# Fitting a minibinder to a DUF302 protein

A lysine projects from a helix of the DUF302 domain-containing protein of Poseidonibacter lekithochrous, placing a positive charge beside a largely hydrophobic patch. This is the target site for a 67-residue, three-helix minibinder.

Target sequence: MKYSTKSKKSVQEVVDSIVRNSKKRDFGVMNICDVHNMLHSKGASFTGDCQVLDISNPHHVLNLLSTSMDMSMILPSKVFIHSENGETVISMIKAKQFYRKFTDKLDNVADEVEKEMIAIIDSSK

Starting binder sequence: SNSSMSEEDKKEILEIARKELKELKKGGEGLDFSDPQTQDLGIIAAFLYLEFPNDPEVRELFKEVFN

Modelled complex:
Amino acid sequence: MKYSTKSKKSVQEVVDSIVRNSKKRDFGVMNICDVHNMLHSKGASFTGDCQVLDISNPHHVLNLLSTSMDMSMILPSKVFIHSENGETVISMIKAKQFYRKFTDKLDNVADEVEKEMIAIIDSSK
Amino acid sequence: SNSSMSEEDKKEILEIARKELKELKKGGEGLDFSDPQTQDLGIIAAFLYLEFPNDPEVRELFKEVFN
């Protein structure tokens, strides 16, 4: 269900690398959420450093939404980047099993998204 | 454990997520992911799932959010 890997780079260095490497593959980082600040605004005492990047290729998003508007619940794809024991962990929910909650007609698009997202992550760690 | 989130953090964040889910469902309609608060709930549910994929309460929240 998930892809996870580690980096010796800082959280910010990984974020910056993903932004650059996404562009190389026609993906854009549309938003960055500071999960620590978001959770604190809701009253949590969570102290971890976690950034979430919304990443998409517009052609994939248009294809997915034209097939099922319910896909808006899980788009754009999200990559989670957080610190753990002095290392950076990069993780995401794999596209194929996630998309199958909504339709089984997008397996080819899901495979391509998953492949491209793993390539972006692996080149950024 | 390898999680950046402690068991205490998990419990607190689950409580927050459950409270927000209840508020967002008051209208009797499904979740509206164009709404920023619903988007935050999606992030929280996904983060909990990535950190605690085998926790039954986390899995149930994930299912209720992403149906």

Every structure and outcome here comes from prediction, with nothing measured. Each design mutates the parent sequence, meaning the best binder so far, and replaces it only if superior.

## The central helix and its surroundings

Problem 1. Binder Phe47 rests against target Val35, Phe46, Cys50 and Phe80, and binder Phe66 against target Ile74 and Phe98. What follows from Phe47Val with Phe66Tyr?

Solution. The design is inferior by the score. Val47 reaches only target Phe80, Tyr66 keeps the old partners, and binder Tyr49 loses target Ile93. Valine's low helix propensity or a hydroxyl among hydrophobic groups could be responsible.

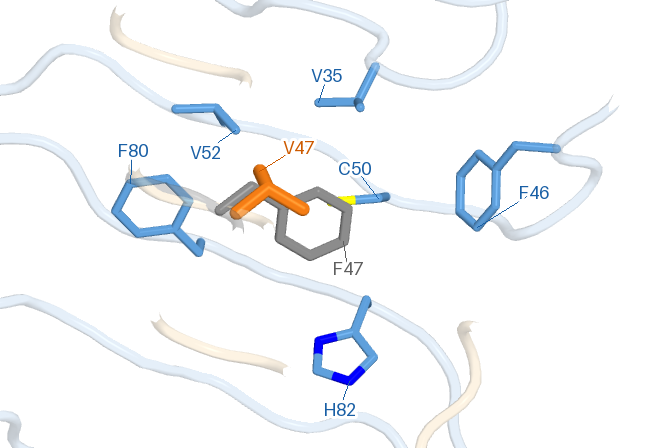
Phe47Val near target Val35, Phe46, Cys50 and Phe80, with the old side chain gray, the new one orange and target residues blue. In every panel, a dashed line is a polar contact in that particular model; the text goes by what most predictions agree on, which may be fewer bonds.

Problem 2. Binder Gly30 lies in a loop, without lasting contact with the target. What does Gly30Pro do?

Solution. The score is essentially unchanged, so the parent sequence stays. Proline also sits clear of the target, and the loop apparently tolerates its rigidity.

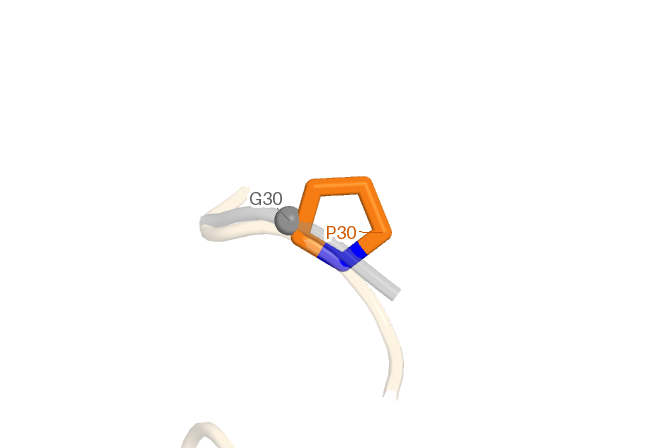
Gly30Pro, with no target residue near enough to draw.

Problem 3. In the binder's first helix, Asp9 touches target Phe46, and Ile13 touches target Leu39 and Phe46. Binder loop residue Phe33 meets target Met73. How do Asp9Trp, Ile13Tyr and Phe33Tyr fare together?

Solution. By the score, they are inferior. Trp9 and Tyr33 keep the same partners, while Tyr13 hydrogen-bonds to target His36 and lies against target Leu39 and Ala44. Binder positions 13 and 47 both lose target Phe46, suggesting that the added bulk disturbs packing around that ring.

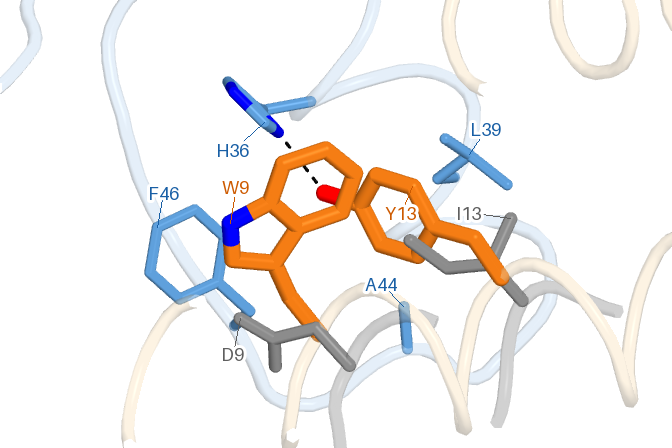
Ile13Tyr and Asp9Trp beside target His36, Leu39, Ala44 and Phe46.

Problem 4. Ser3, in the binder's N-terminal loop, grazes target Glu84. Does Ser3Asn matter?

Solution. The design is about level with the parent sequence and is not kept. Position 3 gains a backbone hydrogen bond with target Glu84, perhaps worth little at a flexible chain end.

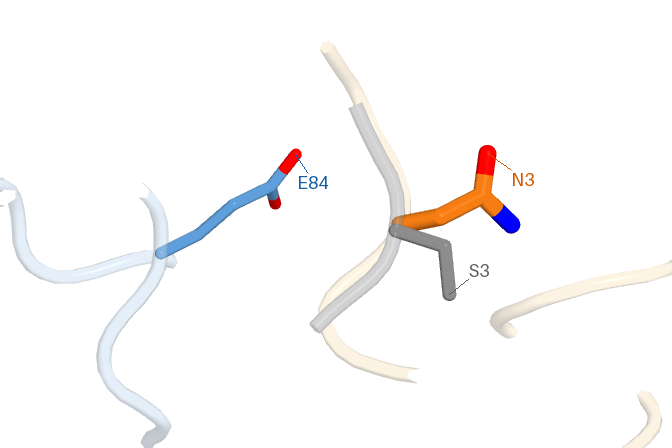
Ser3Asn beside target Glu84.

Problem 5. Binder Ser4 contacts target His82, binder Asp9 contacts target Phe46, and Tyr49, in the binder's central helix, covers target Met1 and Ile93. What comes of Ser4Gly, Asp9Val and Tyr49Pro?

Solution. The result is far inferior by the score. Gly4 only brushes target Thr47, Val9 meets target Ser45 and Phe46, and Pro49 has no stable partner. Proline is a plausible culprit, since it removes an aromatic ring and a helical hydrogen bond, but its effect is not isolated.

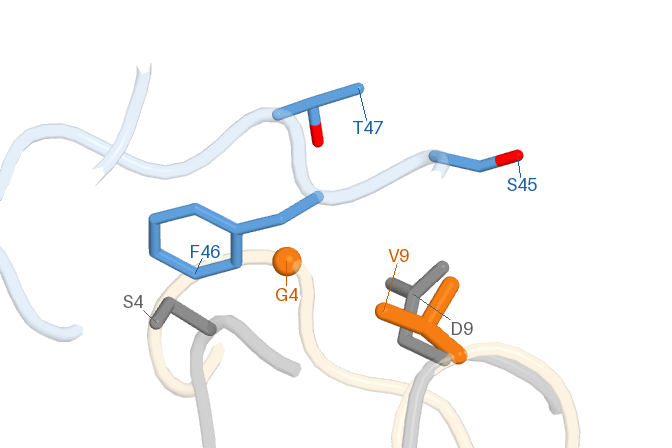
Ser4Gly and Asp9Val near target Ser45, Phe46 and Thr47, with the old binder overlaid on the new pose.

Problem 6. Ile43, in the binder's central helix, nestles against target Cys33, Met38 and Lys78. How does Ile43Asn compare?

Solution. Asparagine is inferior by the score. It hydrogen-bonds to target Lys78 but gives up the packing, and that bond probably cannot repay the lost hydrophobic contact.

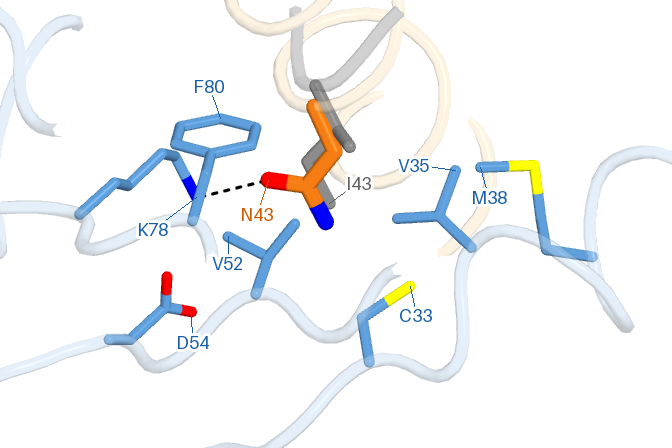
Ile43Asn among target Cys33, Met38, Lys78 and Phe80.

## The polar rim and nearby contacts

Problem 7. Binder Asp40 lies against target Met38 and forms a salt bridge with target Lys42. Binder Ile13 touches target Leu39 and Phe46, and binder Tyr49 touches target Met1 and Ile93. What happens with Ile13Leu, Asp40Phe and Tyr49Phe?

Solution. This design is far inferior by the score. The binder cannot be placed reliably, so its new contacts are unknown. Replacing a paired charge with a large ring is the most drastic change and may be the cause.

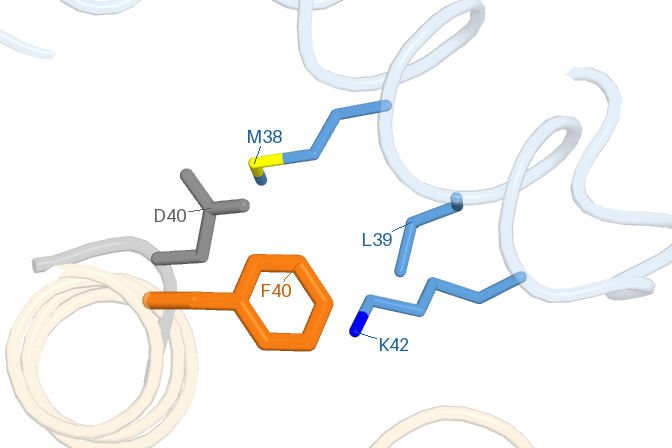
Asp40Phe with target Met38, Leu39 and Lys42.

Problem 8. Glu12, in the binder's first helix, touches target Ala44 and hydrogen-bonds to the backbone and side chain of target Ser45. What is the effect of Glu12Met?

Solution. By the score, the mutant is inferior. Methionine still touches both residues but makes neither hydrogen bond, which suggests that this target loop needs a good acceptor.

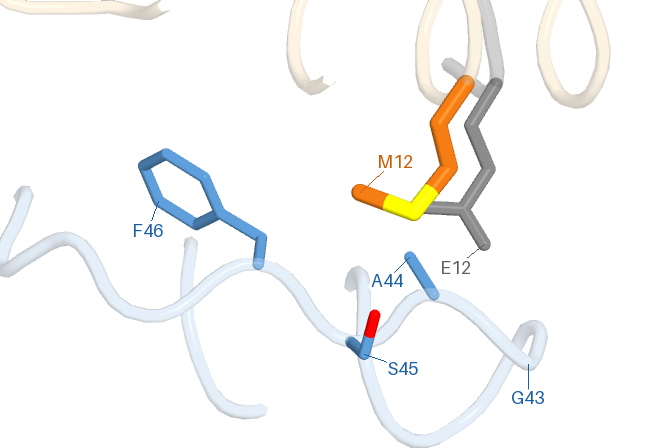
Glu12Met along target Gly43, Ala44, Ser45 and Phe46.

Problem 9. Binder Glu20 forms a salt bridge with target Lys42. In the binder's third helix, Phe62 meets target Ile93 and Phe98, and Phe66 meets target Ile74 and Phe98. Where do Glu20Phe, Phe62Tyr and Phe66Arg lead?

Solution. The combination is inferior by the score. Phe20 touches the lysine without pairing its charge, Tyr62 retains the old contacts, and Arg66 merely skims target Met73 and Ile74. A new hydrogen bond from binder Gln37 to target Lys42 seems insufficient compensation.

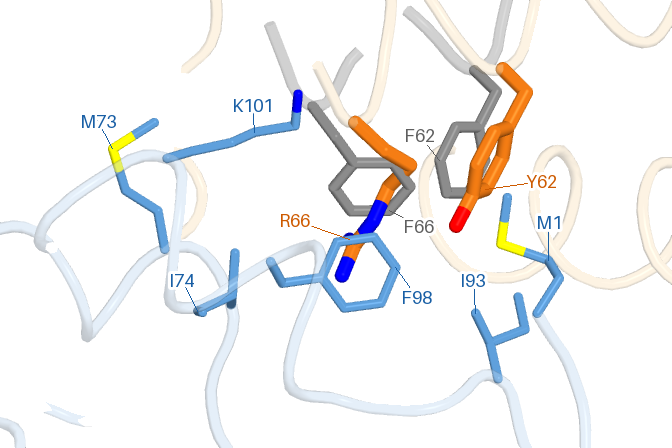
Phe62Tyr and Phe66Arg near target Met73, Ile74, Ile93 and Phe98.

Problem 10. Binder Met5 touches target Phe46, binder Glu12 engages target Ala44 and Ser45, and binder Phe66 meets target Ile74 and Phe98. How do Met5Ile, Glu12Leu and Phe66Val perform?

Solution. They are far inferior by the score. Ile5 keeps its partner, Leu12 retains only target Ala44, and Val66 trades target Ile74 for Lys101. Binder Ile13 also loses target Phe46. The missing serine hydrogen bonds probably contribute, as with Glu12Met.

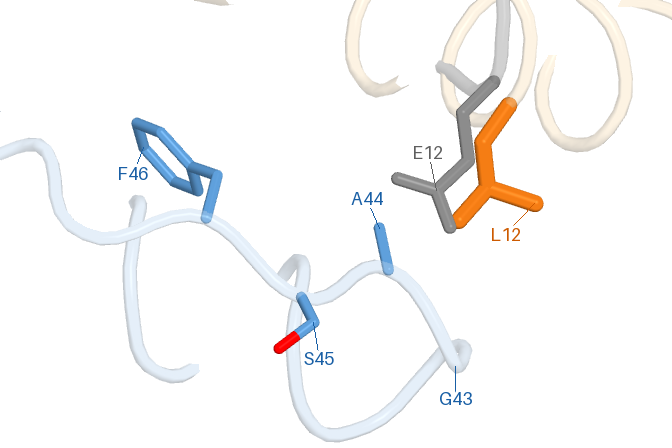
Glu12Leu beside target Ala44, Ser45 and Phe46.

Problem 11. Binder Asp9 touches target Phe46, binder Glu12 bonds to target Ser45, and binder Ile44 fits against target Met38, Leu39 and Lys42. What do Asp9Glu, Glu12Phe and Ile44Met yield?

Solution. They yield a far inferior design by the score. Glu9 adds hydrogen bonds to target Thr47 and Met44 keeps the same partners, but Phe12 leaves the serine and lies on target Gly43 and Ala44. Binder Ile13 again loses target Phe46. Earlier results make position 12 the leading suspect.

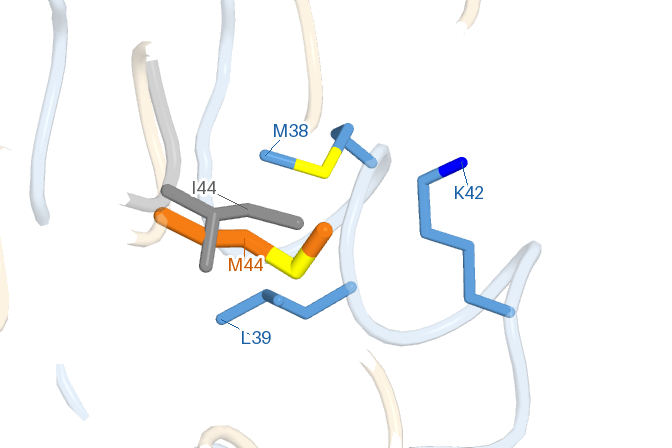
Ile44Met against target Met38, Leu39 and Lys42.

Problem 12. Binder Asn2 lightly touches target Glu84 and Asn85, while binder Asp40 contacts target Met38 and pairs with target Lys42. What results from Asn2Ile with Asp40Asn?

Solution. By the score, the pair is far inferior. Ile2 remains peripheral, and Asn40 keeps only target Met38, although binder Gln37 now hydrogen-bonds to the lysine. Asparagine resembles aspartate in shape, so the missing charge is the likely explanation.

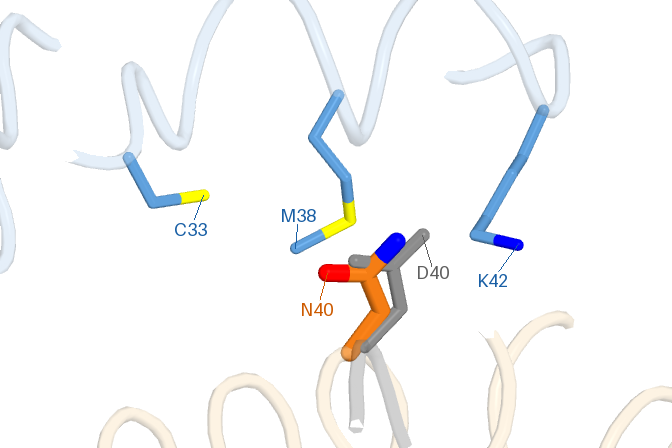
Asp40Asn near target Cys33, Met38 and Lys42.

## The target's strands and adjoining loops

Problem 13. Ala46, in the binder's central helix, touches target Phe80. How does Ala46Gln fare?

Solution. It is superior by the score and enters the parent sequence. Glutamine keeps that contact and extends to target Ile93 and Phe98, while binder Ile43 also gains target Phe80. Despite its polar tip, the longer side chain probably fills space that alanine leaves empty.

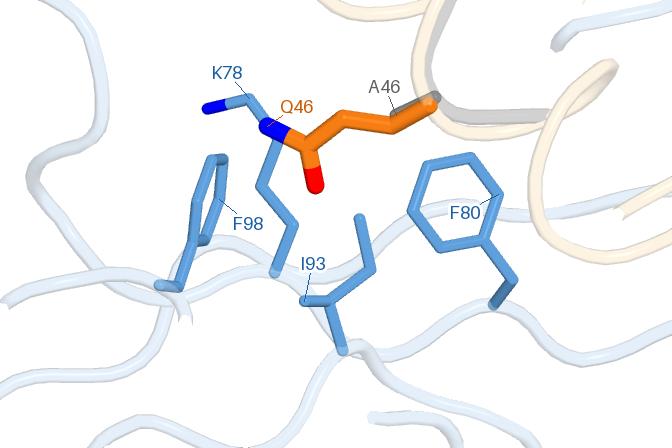
Ala46Gln among target Lys78, Phe80, Ile93 and Phe98.

Problem 14. Binder Leu50 sits among target Lys2, Phe80, Ser91, Met92 and Ile93, with a backbone hydrogen bond to that lysine. What does Leu50Met change?

Solution. The design is inferior by the score. Methionine keeps all these partners, so its own contacts do not explain the result, though binder Ile43 loses target Phe80. Leucine's branched, less flexible shape may fit better.

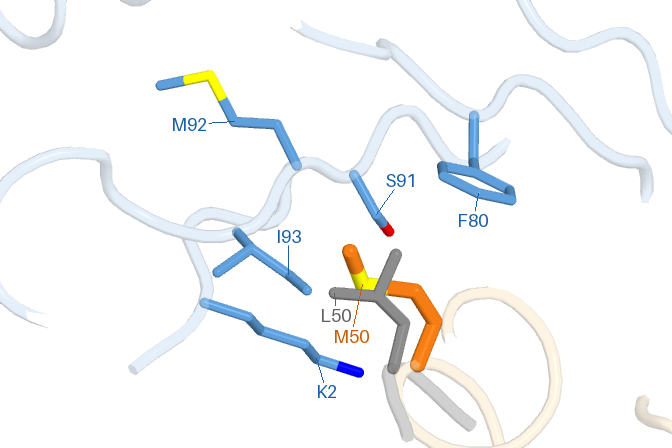
Leu50Met surrounded by target Lys2, Phe80, Ser91, Met92 and Ile93.

Problem 15. Binder Ser4 now touches target Glu84, binder Asp9 touches target Phe46, and binder loop residue Ser34 has no regular partner. What follows from Ser4Phe, Asp9Glu and Ser34Thr?

Solution. The trio is superior by the score, and all are carried forward. Phe4 spreads across target Phe46, Gly48, His82 and Glu84, while Glu9 adds hydrogen bonds to the backbone and side chain of target Thr47. Thr34 stays unengaged, and binder Glu51 loses its hydrogen bond to target His82. The ring's packing, the acid's longer reach or both could explain the gain.

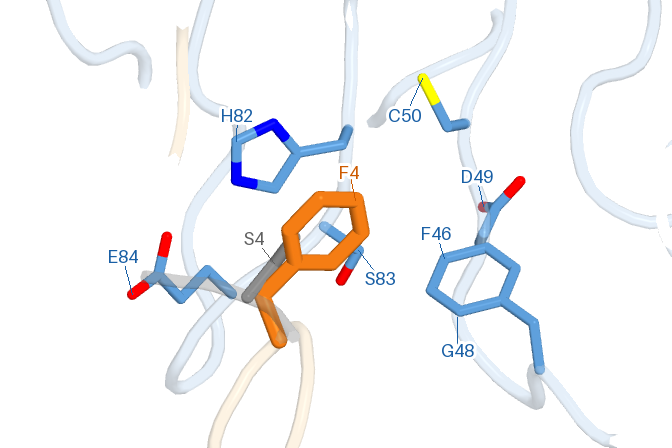
Ser4Phe near target Phe46, Gly48, His82 and Glu84.

Problem 16. Lys19, in the binder's first helix, makes no consistent target contact, while binder Phe47 touches target Val35, Phe46, Cys50 and Phe80. How does Lys19Arg with Phe47Leu compare?

Solution. By the score it is superior, and both mutations join the parent sequence. Arg19 hydrogen-bonds to the backbone of target Lys42, while Leu47 touches only target Phe80. Valine has the same lone partner in the first design, but leucine suits a helix better. The benefit could also come entirely from arginine.

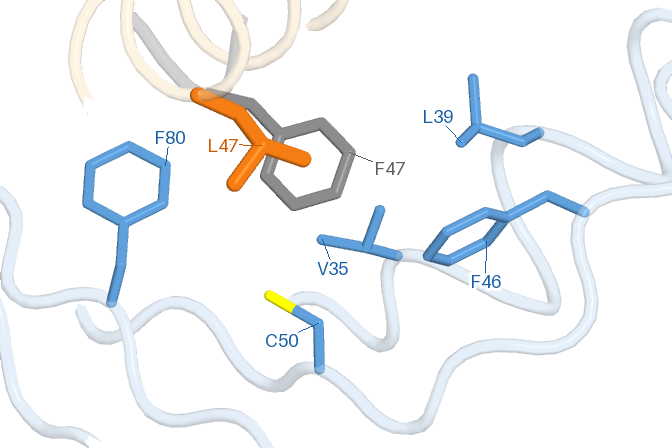
Phe47Leu near target Val35, Leu39, Phe46, Cys50 and Phe80.

Problem 17. Binder Glu12 still engages target Ala44 and Ser45, and binder Leu47 touches target Phe80. What happens with Glu12Leu and Leu47Pro?

Solution. The outcome is far inferior by the score. Leu12 keeps only target Ala44, Pro47 still meets target Phe80, and binder Phe4 loses target Gly48. Lost hydrogen bonds and a proline-strained helix may both contribute.

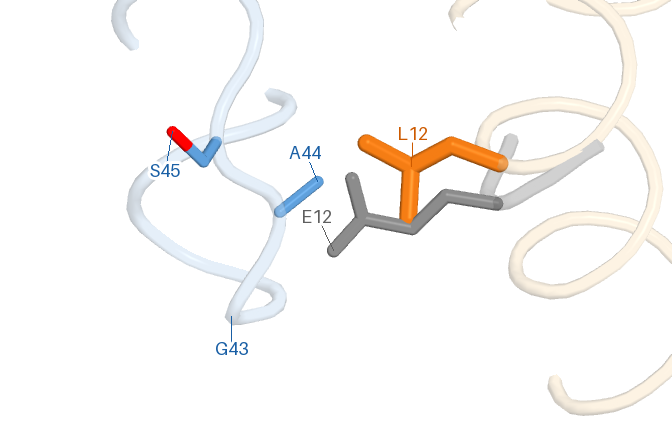
Glu12Leu alongside target Gly43, Ala44 and Ser45.

Problem 18. Along the binder's central helix, Asp40 meets target Met38 and Lys42, Gln46 meets target Phe80, Ile93 and Phe98, and Leu47 meets target Phe80. What do Asp40Asn, Gln46Ala and Leu47Phe produce?

Solution. Together they are far inferior by the score. Phe47 regains target Val35, Phe46 and Cys50, but Asn40 loses the salt bridge and Ala46 reaches only target Phe80. Earlier designs suggest that both losses matter.

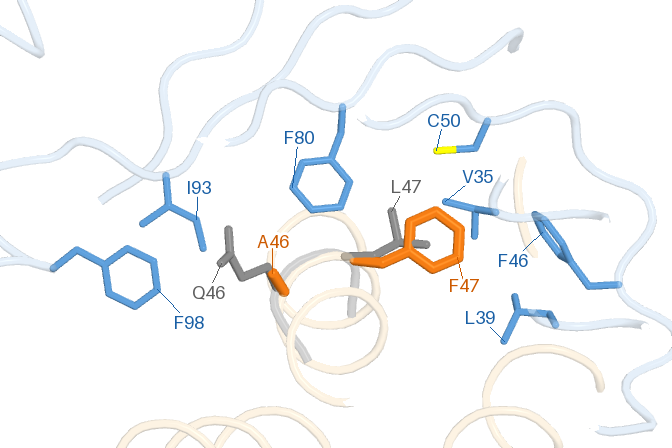
Leu47Phe and Gln46Ala with target Val35, Phe46, Cys50, Phe80, Ile93 and Phe98.

## The whole interface

The best design comes from Problem 16 and carries Ser4Phe, Asp9Glu, Lys19Arg, Ser34Thr, Ala46Gln and Phe47Leu. It is far superior to the start by the score, and its interface is confidently predicted.

Final binder sequence: SNSFMSEEEKKEILEIARRELKELKKGGEGLDFTDPQTQDLGIIAQLLYLEFPNDPEVRELFKEVFN

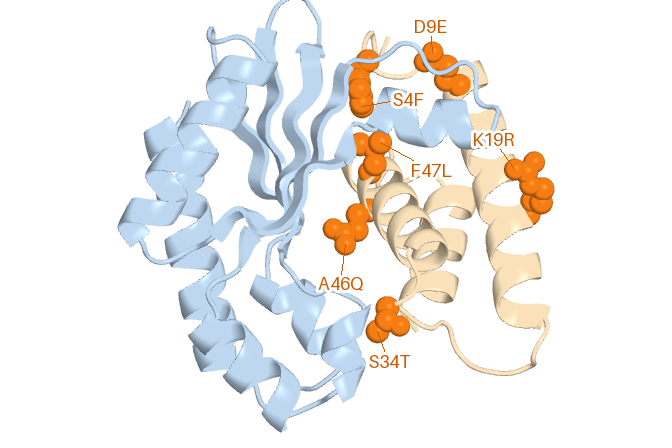
The final complex, with the target pale blue, the binder pale orange and side chains that differ from the start as orange spheres.

At the rim, the predictions favor acidic binder residues: Asp40 and Glu20 paired with target Lys42, and Glu12 bonded to target Ser45. Binder Glu9 and Arg19 extend this polar network, and binder Phe4 adds packing around target Phe46, although none of these three is tested alone.

Over the target's strands, they favor side chains that fill space: branched hydrophobic residues at binder positions 43 and 50, and glutamine's reach at 46. The best design also has leucine at 47 and keeps aromatic rings at 49, 62 and 66, near target Ile93 and Phe98.

The predictions argue against hydrophobic replacements for binder Glu12, removing the charge from binder Asp40, a small polar residue in place of binder Ile43, and proline in the central helix.